Pairing a minibinder with a strand of a DUF5615 domain

A tryptophan on one of the helices of this bacterial DUF5615 domain-containing protein lies beside a strand rich in arginine and valine. That strand offers backbone hydrogen bonds to a partner, and our 65-residue minibinder starts out paired with it. All the structures and binding outcomes here come from computation, and none has been measured.

The target sequence is MKLKLDENIPQSAAMRLAALGYDVDTVLDEQLGGRSDEHVWAAAQAEDRFLVTHDLDFSDTRKFEPGKHAGVLIVRLPDSEQWRVGDHLVAWFSDSDARTWERCMVVATLRKVRVVRGATVQR

The starting binder is QIIITINIEYIYMNPEDEPEEIDPDERAELQNMAESMAEEIEKEEGGRRRVRVIFTFPFRNRRRR

Computed backbone of the complex, before any changes:
Amino acid sequence: MKLKLDENIPQSAAMRLAALGYDVDTVLDEQLGGRSDEHVWAAAQAEDRFLVTHDLDFSDTRKFEPGKHAGVLIVRLPDSEQWRVGDHLVAWFSDSDARTWERCMVVATLRKVRVVRGATVQR
Amino acid sequence: QIIITINIEYIYMNPEDEPEEIDPDERAELQNMAESMAEEIEKEEGGRRRVRVIFTFPFRNRRRR
Repeated sequence: MKLKLDENIPQSAAMRLAALGYDVDTVLDEQLGGRSDEHVWAAAQAEDRFLVTHDLDFSDTRKFEPGKHAGVLIVRLPDSEQWRVGDHLVAWFSDSDARTWERCMVVATLRKVRVVRGATVQR
Repeated sequence: QIIITINIEYIYMNPEDEPEEIDPDERAELQNMAESMAEEIEKEEGGRRRVRVIFTFPFRNRRRR
């Protein structure tokens, strides 16, 4: 599973996720830092990479329809937990089901992970 | 009739946690997505078929390590 980590995700988290067997790119490694949300999203889609971000704009399922994109995880942690976001990412991505989140919109918090999968249409 | 099924899975990080009611804002966002999809499909079908939306909300607890 290929991941792209947004600029606010520490490089140490990228290394730990790579140790779990994920193919991890970061916005900083590709010198995309400071780019608009549209640019970061476009880069992730072009590379077929699952995006990891703090940005709630990606939770708009009308704009970013699940099943029609490479997938996104939105990290929702209280400020008191941000210093260990890497620990939380490792916990979430250590679940073997995390590899099924491709093309999904995922919101992850301390308590739960919400996975919105692409709709199925029966004609 | 055309059926749209939207699956929303909840994974609780604590094995002892129980499911909560879905947040009203979250429900509204999903409904908005469903309406947008239904409108697109109705255009494709020329308004000749009704669209029904079904939501499913499965849950599980995360396995302990």

The tryptophan is the target's W101, and the binder's I11 rests against it. The binder's first strand, with the loop residue M13 just beyond it, makes backbone hydrogen bonds along the target from Q122 to R111, while the binder's helix lies alongside. Each design is compared with the reference, meaning the best binder so far, which at first is the starting one.

What does I41L/R49Y do? The binder's I41, in the helix, sits against the target's V121, and its loop residue R49 grazes the target's R123.

Result: Predicted binding is about the same. L41 only brushes the target's K68 and A119, and Y49 finds no lasting partner. Neither old contact appears essential, though the substitutions could offset each other.

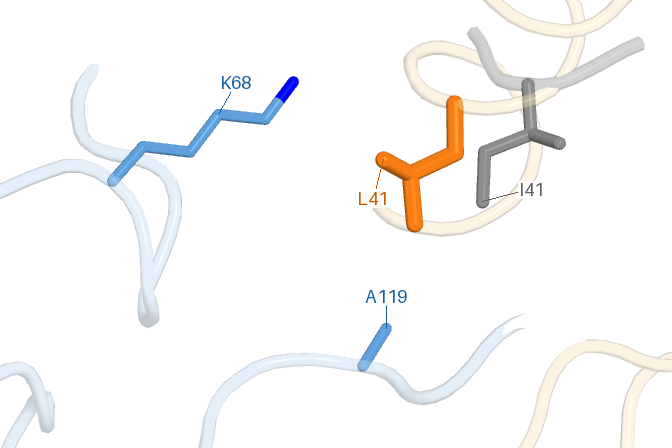
I41L near the target's K68 and A119, with the old binder overlaid on the new pose, the old side chain gray, the new one orange and target residues blue. Dashes in these pictures mark polar contacts in a single prediction; the text counts only contacts that most of the models share.

How does R52T fare? R52 is on the binder's second strand and has no consistent contact with the target.

Result: The substitution is expected to hurt. T52 makes no contact either. A salt bridge from the binder's E20 to the target's R111 disappears, but it also did in the previous design at no apparent cost, so the contacts leave this unexplained.

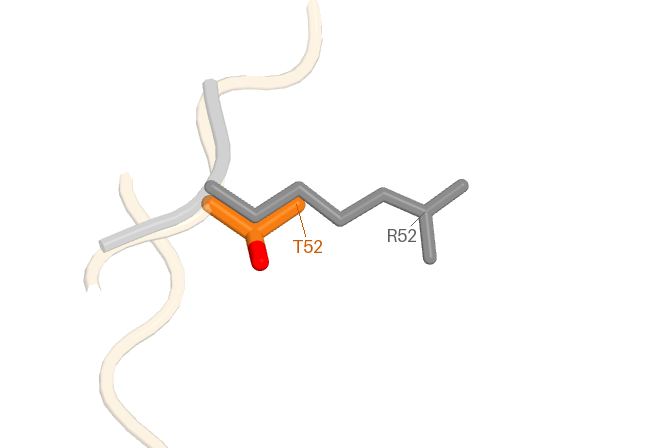
R52T, with no target residue near enough to draw.

What about E40L, in the helix? The binder's E40 just reaches the target's K68.

Result: This is predicted to impair binding. L40 grazes the target's E65 instead, and the binder's I8 loses contact with the target's V116. Between charged neighbors, leucine probably finds little nonpolar surface to cover.

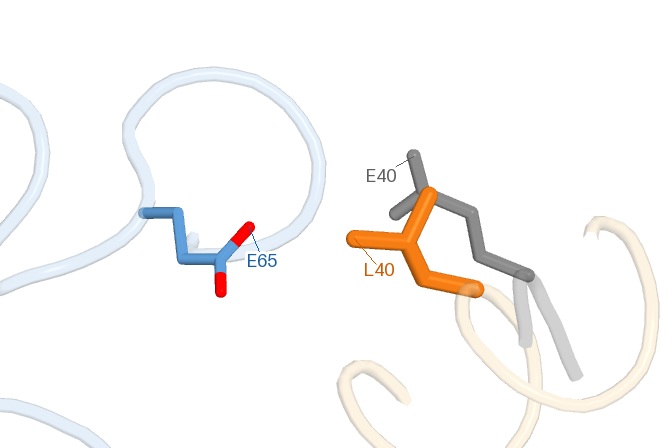
E40L beside the target's E65, with the old binder overlaid on the new pose.

What happens with I41S? This puts a small polar side chain where the binder's isoleucine meets the target's V121.

Result: Serine is expected to hurt. It has no stable contact with the target, and the salt bridge between the binder's E44 and the target's R123 is lost. Since the design with leucine was tolerated, some nonpolar bulk here may help seat the helix.

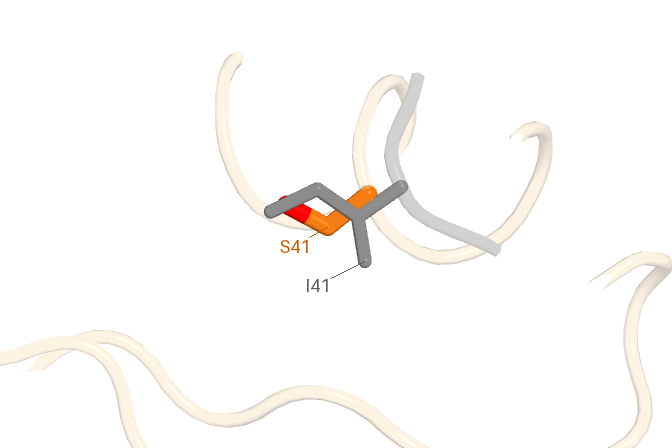
I41S, with the old binder overlaid on the new pose and no target residue in drawing range.

Where does I3E lead? I3, early in the binder's first strand, shares a backbone hydrogen bond with the target's Q122.

Result: The model predicts that it severely impairs binding. E3 keeps that hydrogen bond, so its contacts offer no explanation. Glutamate is charged and less inclined to form strands than side chains branched at the beta carbon, which may unsettle this end of the pairing.

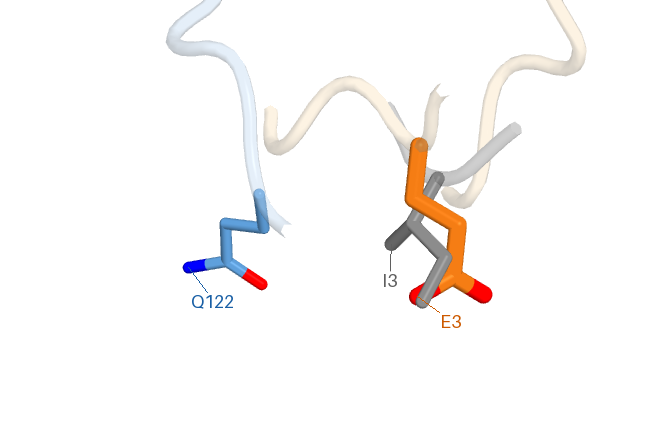
I3E opposite the target's Q122.

What comes of I4H/M13W? The binder's I4 lightly touches the target's A119, T120 and V121. Its M13 lies against the target's W92 and R111 and forms a backbone hydrogen bond with R111.

Result: Together they are expected to hurt a great deal. H4 has the same light contacts. W13 keeps the old ones, reaches the target's W101, K112 and V113, and hydrogen-bonds to the backbone of T109, so more contact need not mean a better design. Histidine may weaken the strand, or tryptophan may crowd the site, but the two cannot be separated here.

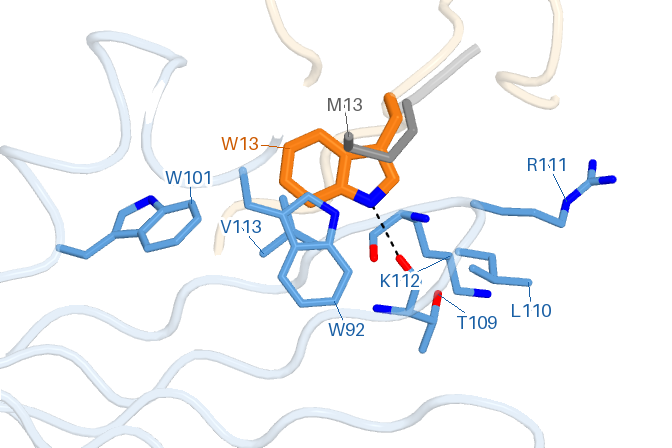
M13W among the target's W92, W101, T109, L110, R111, K112 and V113.

How does Q1R/Y12N compare? The binder's terminal Q1 brushes the target's Q122 and R123, while Y12, in the first strand, lies across the target's R111 and K112.

Result: No real change in binding is predicted. R1 grazes only Q122 and N12 only R111. The binder's I11 picks up the target's V113, and its M13 adds A91 and L110, which may make up for the missing ring.

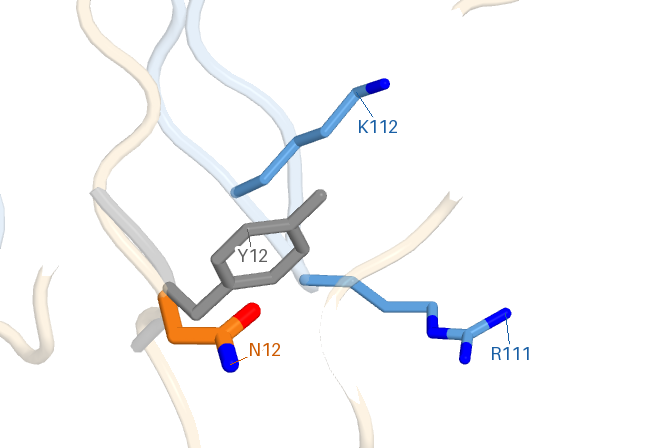
Y12N with the target's R111 and K112.

What is the effect of L30Y? L30 sits in the binder's helix without any regular contact with the target.

Result: Tyrosine is predicted to improve binding, and this design becomes the reference. Y30 hydrogen-bonds to the target's R114 and rests against V116. Its longer reach and polar hydroxyl seem well suited to a surface where arginine and valine sit side by side.

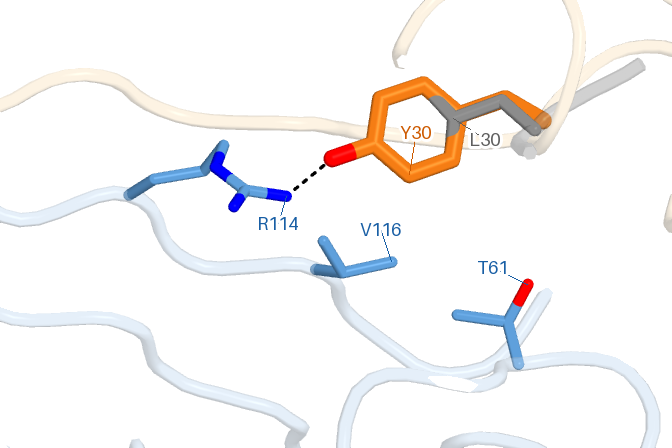
L30Y with the target's T61, R114 and V116.

With Y30 in place, what does S36H do? The binder's S36, farther along the helix, has no persistent partner on the target.

Result: The prediction hardly moves, so serine stays. H36 does lean on the target's R62, but a contact with an exposed, flexible side chain may be worth little.

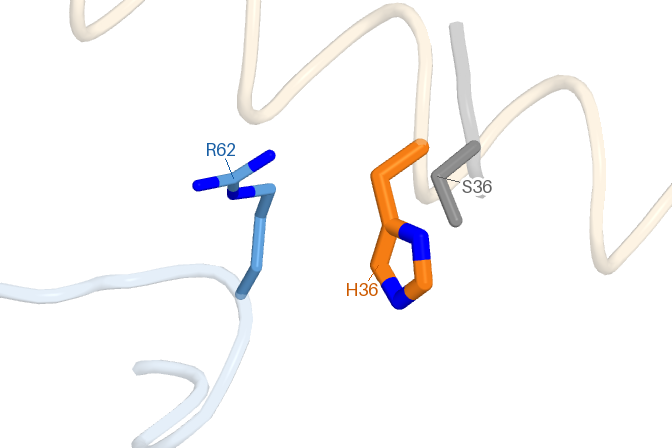
S36H next to the target's R62.

And Y10L? In the binder's first strand, Y10 lies against the target's K112 and R114.

Result: Leucine is expected to hurt. L10 holds on to R114 but not K112. The binder's E26 and E29 gain salt bridges to K112 and R114 respectively, while its E20 loses one to K112 and its Y30 leaves the target's V116. A broad aromatic ring probably spans the two long basic side chains better than leucine can.

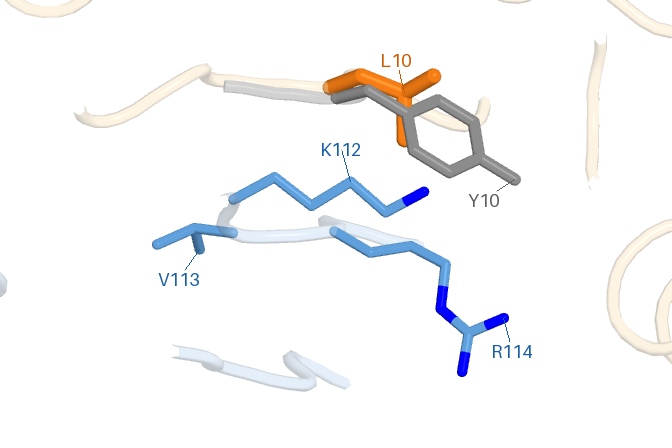
Y10L facing the target's K112, V113 and R114.

What follows from I2Q? The binder's I2, at the start of the first strand, rests against the target's R123.

Result: The substitution is predicted to impair binding. Q2 meets the target's V121 instead, the binder's I41 loses its own contact with V121, and the salt bridge from the binder's E45 to R123 goes. Isoleucine may help hold the strand and the helix in position around the target's tail.

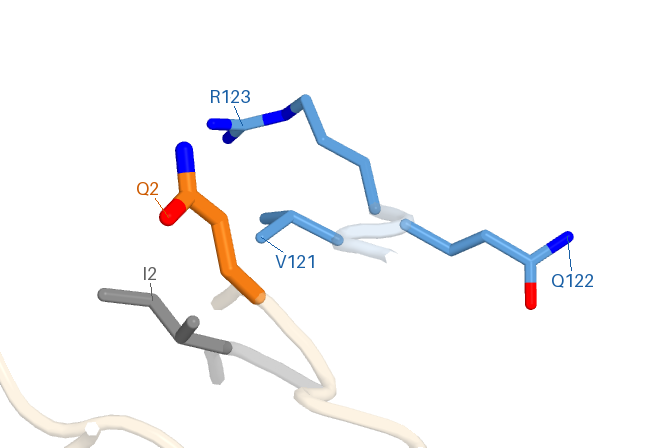
I2Q near the target's V121, Q122 and R123.

How does I8L turn out? I8, midway along the binder's first strand, nestles against the target's R114 and V116.

Result: The swap is expected to hurt badly. L8 loses both contacts and only skims the target's V115. The two side chains have the same atoms, but isoleucine branches closer to the backbone, which likely suits both the strand and the shape of this patch.

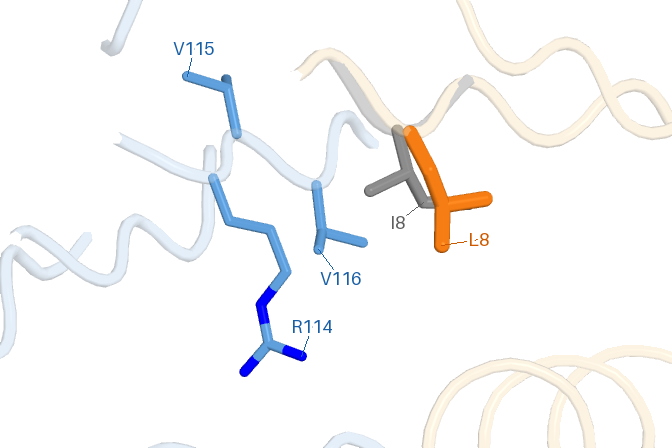
I8L opposite the target's R114, V115 and V116.

What does E20G/I41V bring? In the reference, the binder's loop residue E20 lies against the target's R111 and forms salt bridges with R111 and K112. The binder's I41 meets the target's V121.

Result: The pair is predicted to improve binding and gives a new reference, carrying Y30, G20 and V41. G20 has no lasting target contact, and V41 just grazes the target's R123. The binder's E26 now bridges to K112, its E29 bridges to R114 and no longer sits near the target's like-charged D60, and its N7 leans on R117. Meanwhile the binder's I8 gives up R114 and its Y30 gives up V116. A more flexible loop might let the helix settle differently, but this design alone cannot credit either substitution.

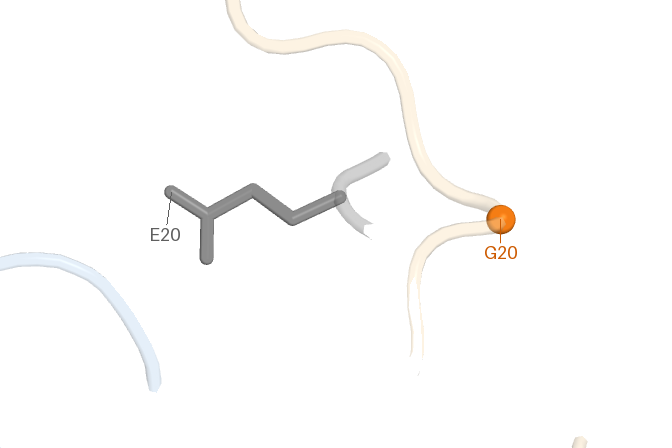
E20G, with the old binder overlaid on the new pose and no target residue close enough to show.

What happens with I3T/G20E? The binder's I3 pairs through its backbone with the target's Q122, and its G20 stays clear of the target.

Result: This combination is expected to hurt. T3 preserves the backbone bond. E20 regains its salt bridge to the target's R111, which also engages the binder's D17 and E18. Those attractive-looking contacts may come at a cost in loop conformation, although threonine could also be responsible.

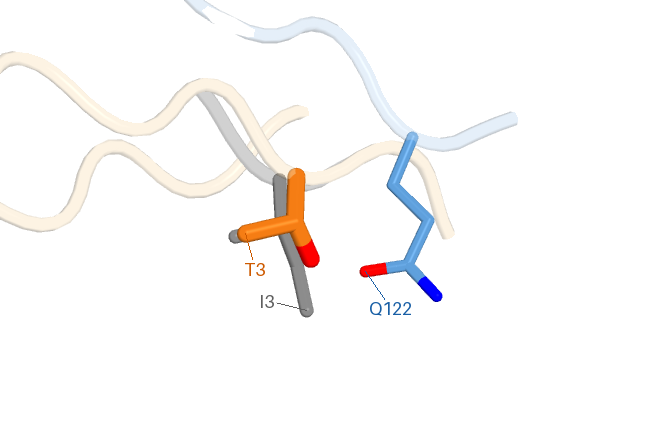
I3T across from the target's Q122.

How about Y12W? The ring of the binder's Y12 covers part of the target's R111 and K112.

Result: Tryptophan is predicted to impair binding. W12 touches the same residues, and the binder's M13 adds K112, so the contacts do not account for the decline. Given that the design with asparagine was tolerated, this position may accept a smaller side chain more readily than a larger one.

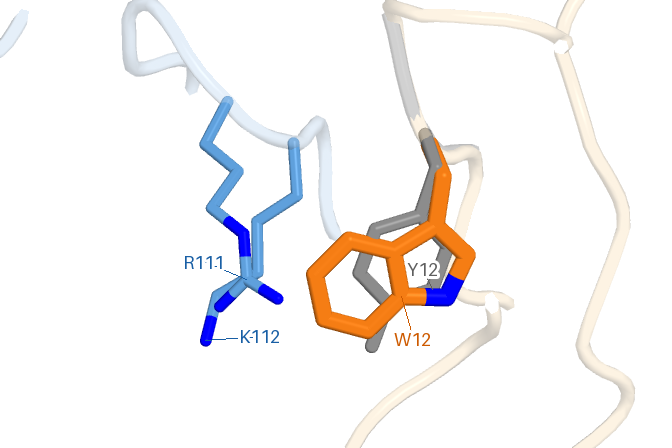
Y12W against the target's R111 and K112.

What does I3T do by itself? Again, the binder's I3 has a backbone hydrogen bond with the target's Q122.

Result: It is expected neither to help nor to hurt, and the reference stands. T3 keeps the bond, and being uncharged and beta-branched, it plausibly supports the strand where glutamate did not. This also points to G20E as the cause of the loss in I3T/G20E, and so favors glycine at position 20.

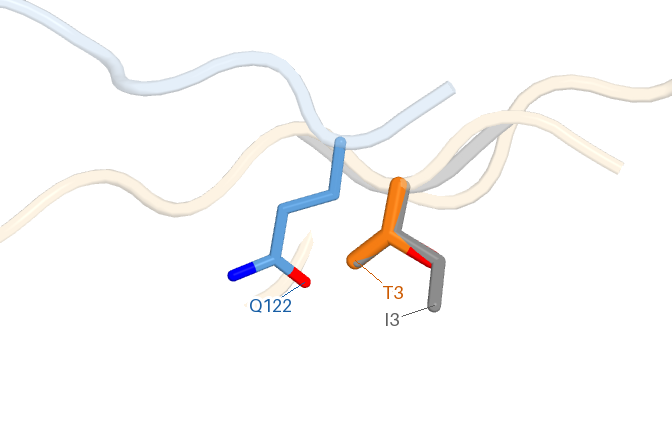
I3T beside the target's Q122.

And I3T/Q31M? Alongside the change opposite the target's Q122, this replaces Q31, a binder helix residue with no regular target contact.

Result: Predicted binding is again essentially unchanged. T3 keeps its backbone bond and M31 does not engage the target, so position 31 seems to matter little to the interface.

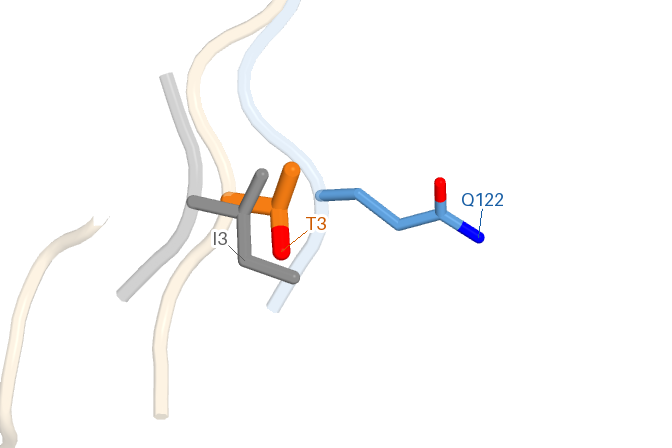
I3T and the target's Q122.

The best design overall is the starting binder with E20G/L30Y/I41V. Its predicted binding is far better than that of the start, and its interface is modelled with confidence.

Its sequence is QIIITINIEYIYMNPEDEPGEIDPDERAEYQNMAESMAEEVEKEEGGRRRVRVIFTFPFRNRRRR

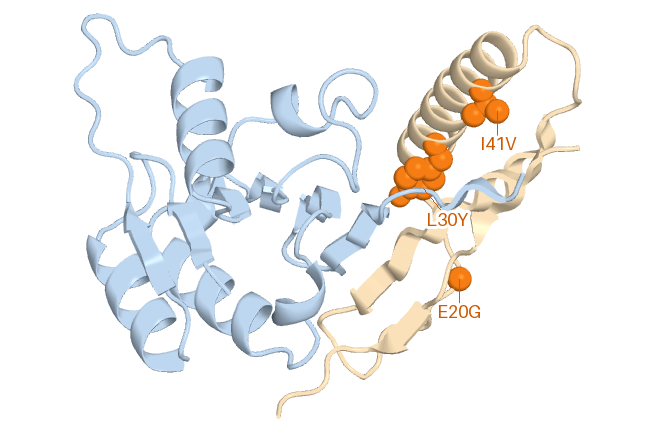
The whole final complex, with the target pale blue, the binder pale orange and the side chains that differ from the start as orange spheres.

For this target, the predictions favor a binder that pairs its backbone with the stretch from R111 to Q122, here through binder positions 3, 5, 7, 9, 11 and 13. Along the binder's strand they prefer isoleucine at 8 against the target's V116, isoleucine at 2 against R123, an uncharged beta-branched residue at 3, and tyrosine at 10 across K112 and R114. The binder's I11 and M13 cover the target's W101 and W92, though neither was varied alone.

In the binder's helix, the predictions favor tyrosine at 30 to hydrogen-bond with the target's R114, and some nonpolar bulk at 41. The binder's E26, E29, E44 and E45 meet the target's K112, R114 and R123, while its R60 pairs with the target's D95 and D97, although these salt bridges were not tested directly. In the loop, glycine at 20 is preferred to glutamate.

The changes the predictions most discourage are I3E, I8L and the I4H/M13W pair, followed by I2Q, Y10L, Y12W, E40L, I41S and R52T. Extra bulk or an extra salt bridge is no guarantee of better predicted binding, and preserving the shape of the paired strand appears to matter more.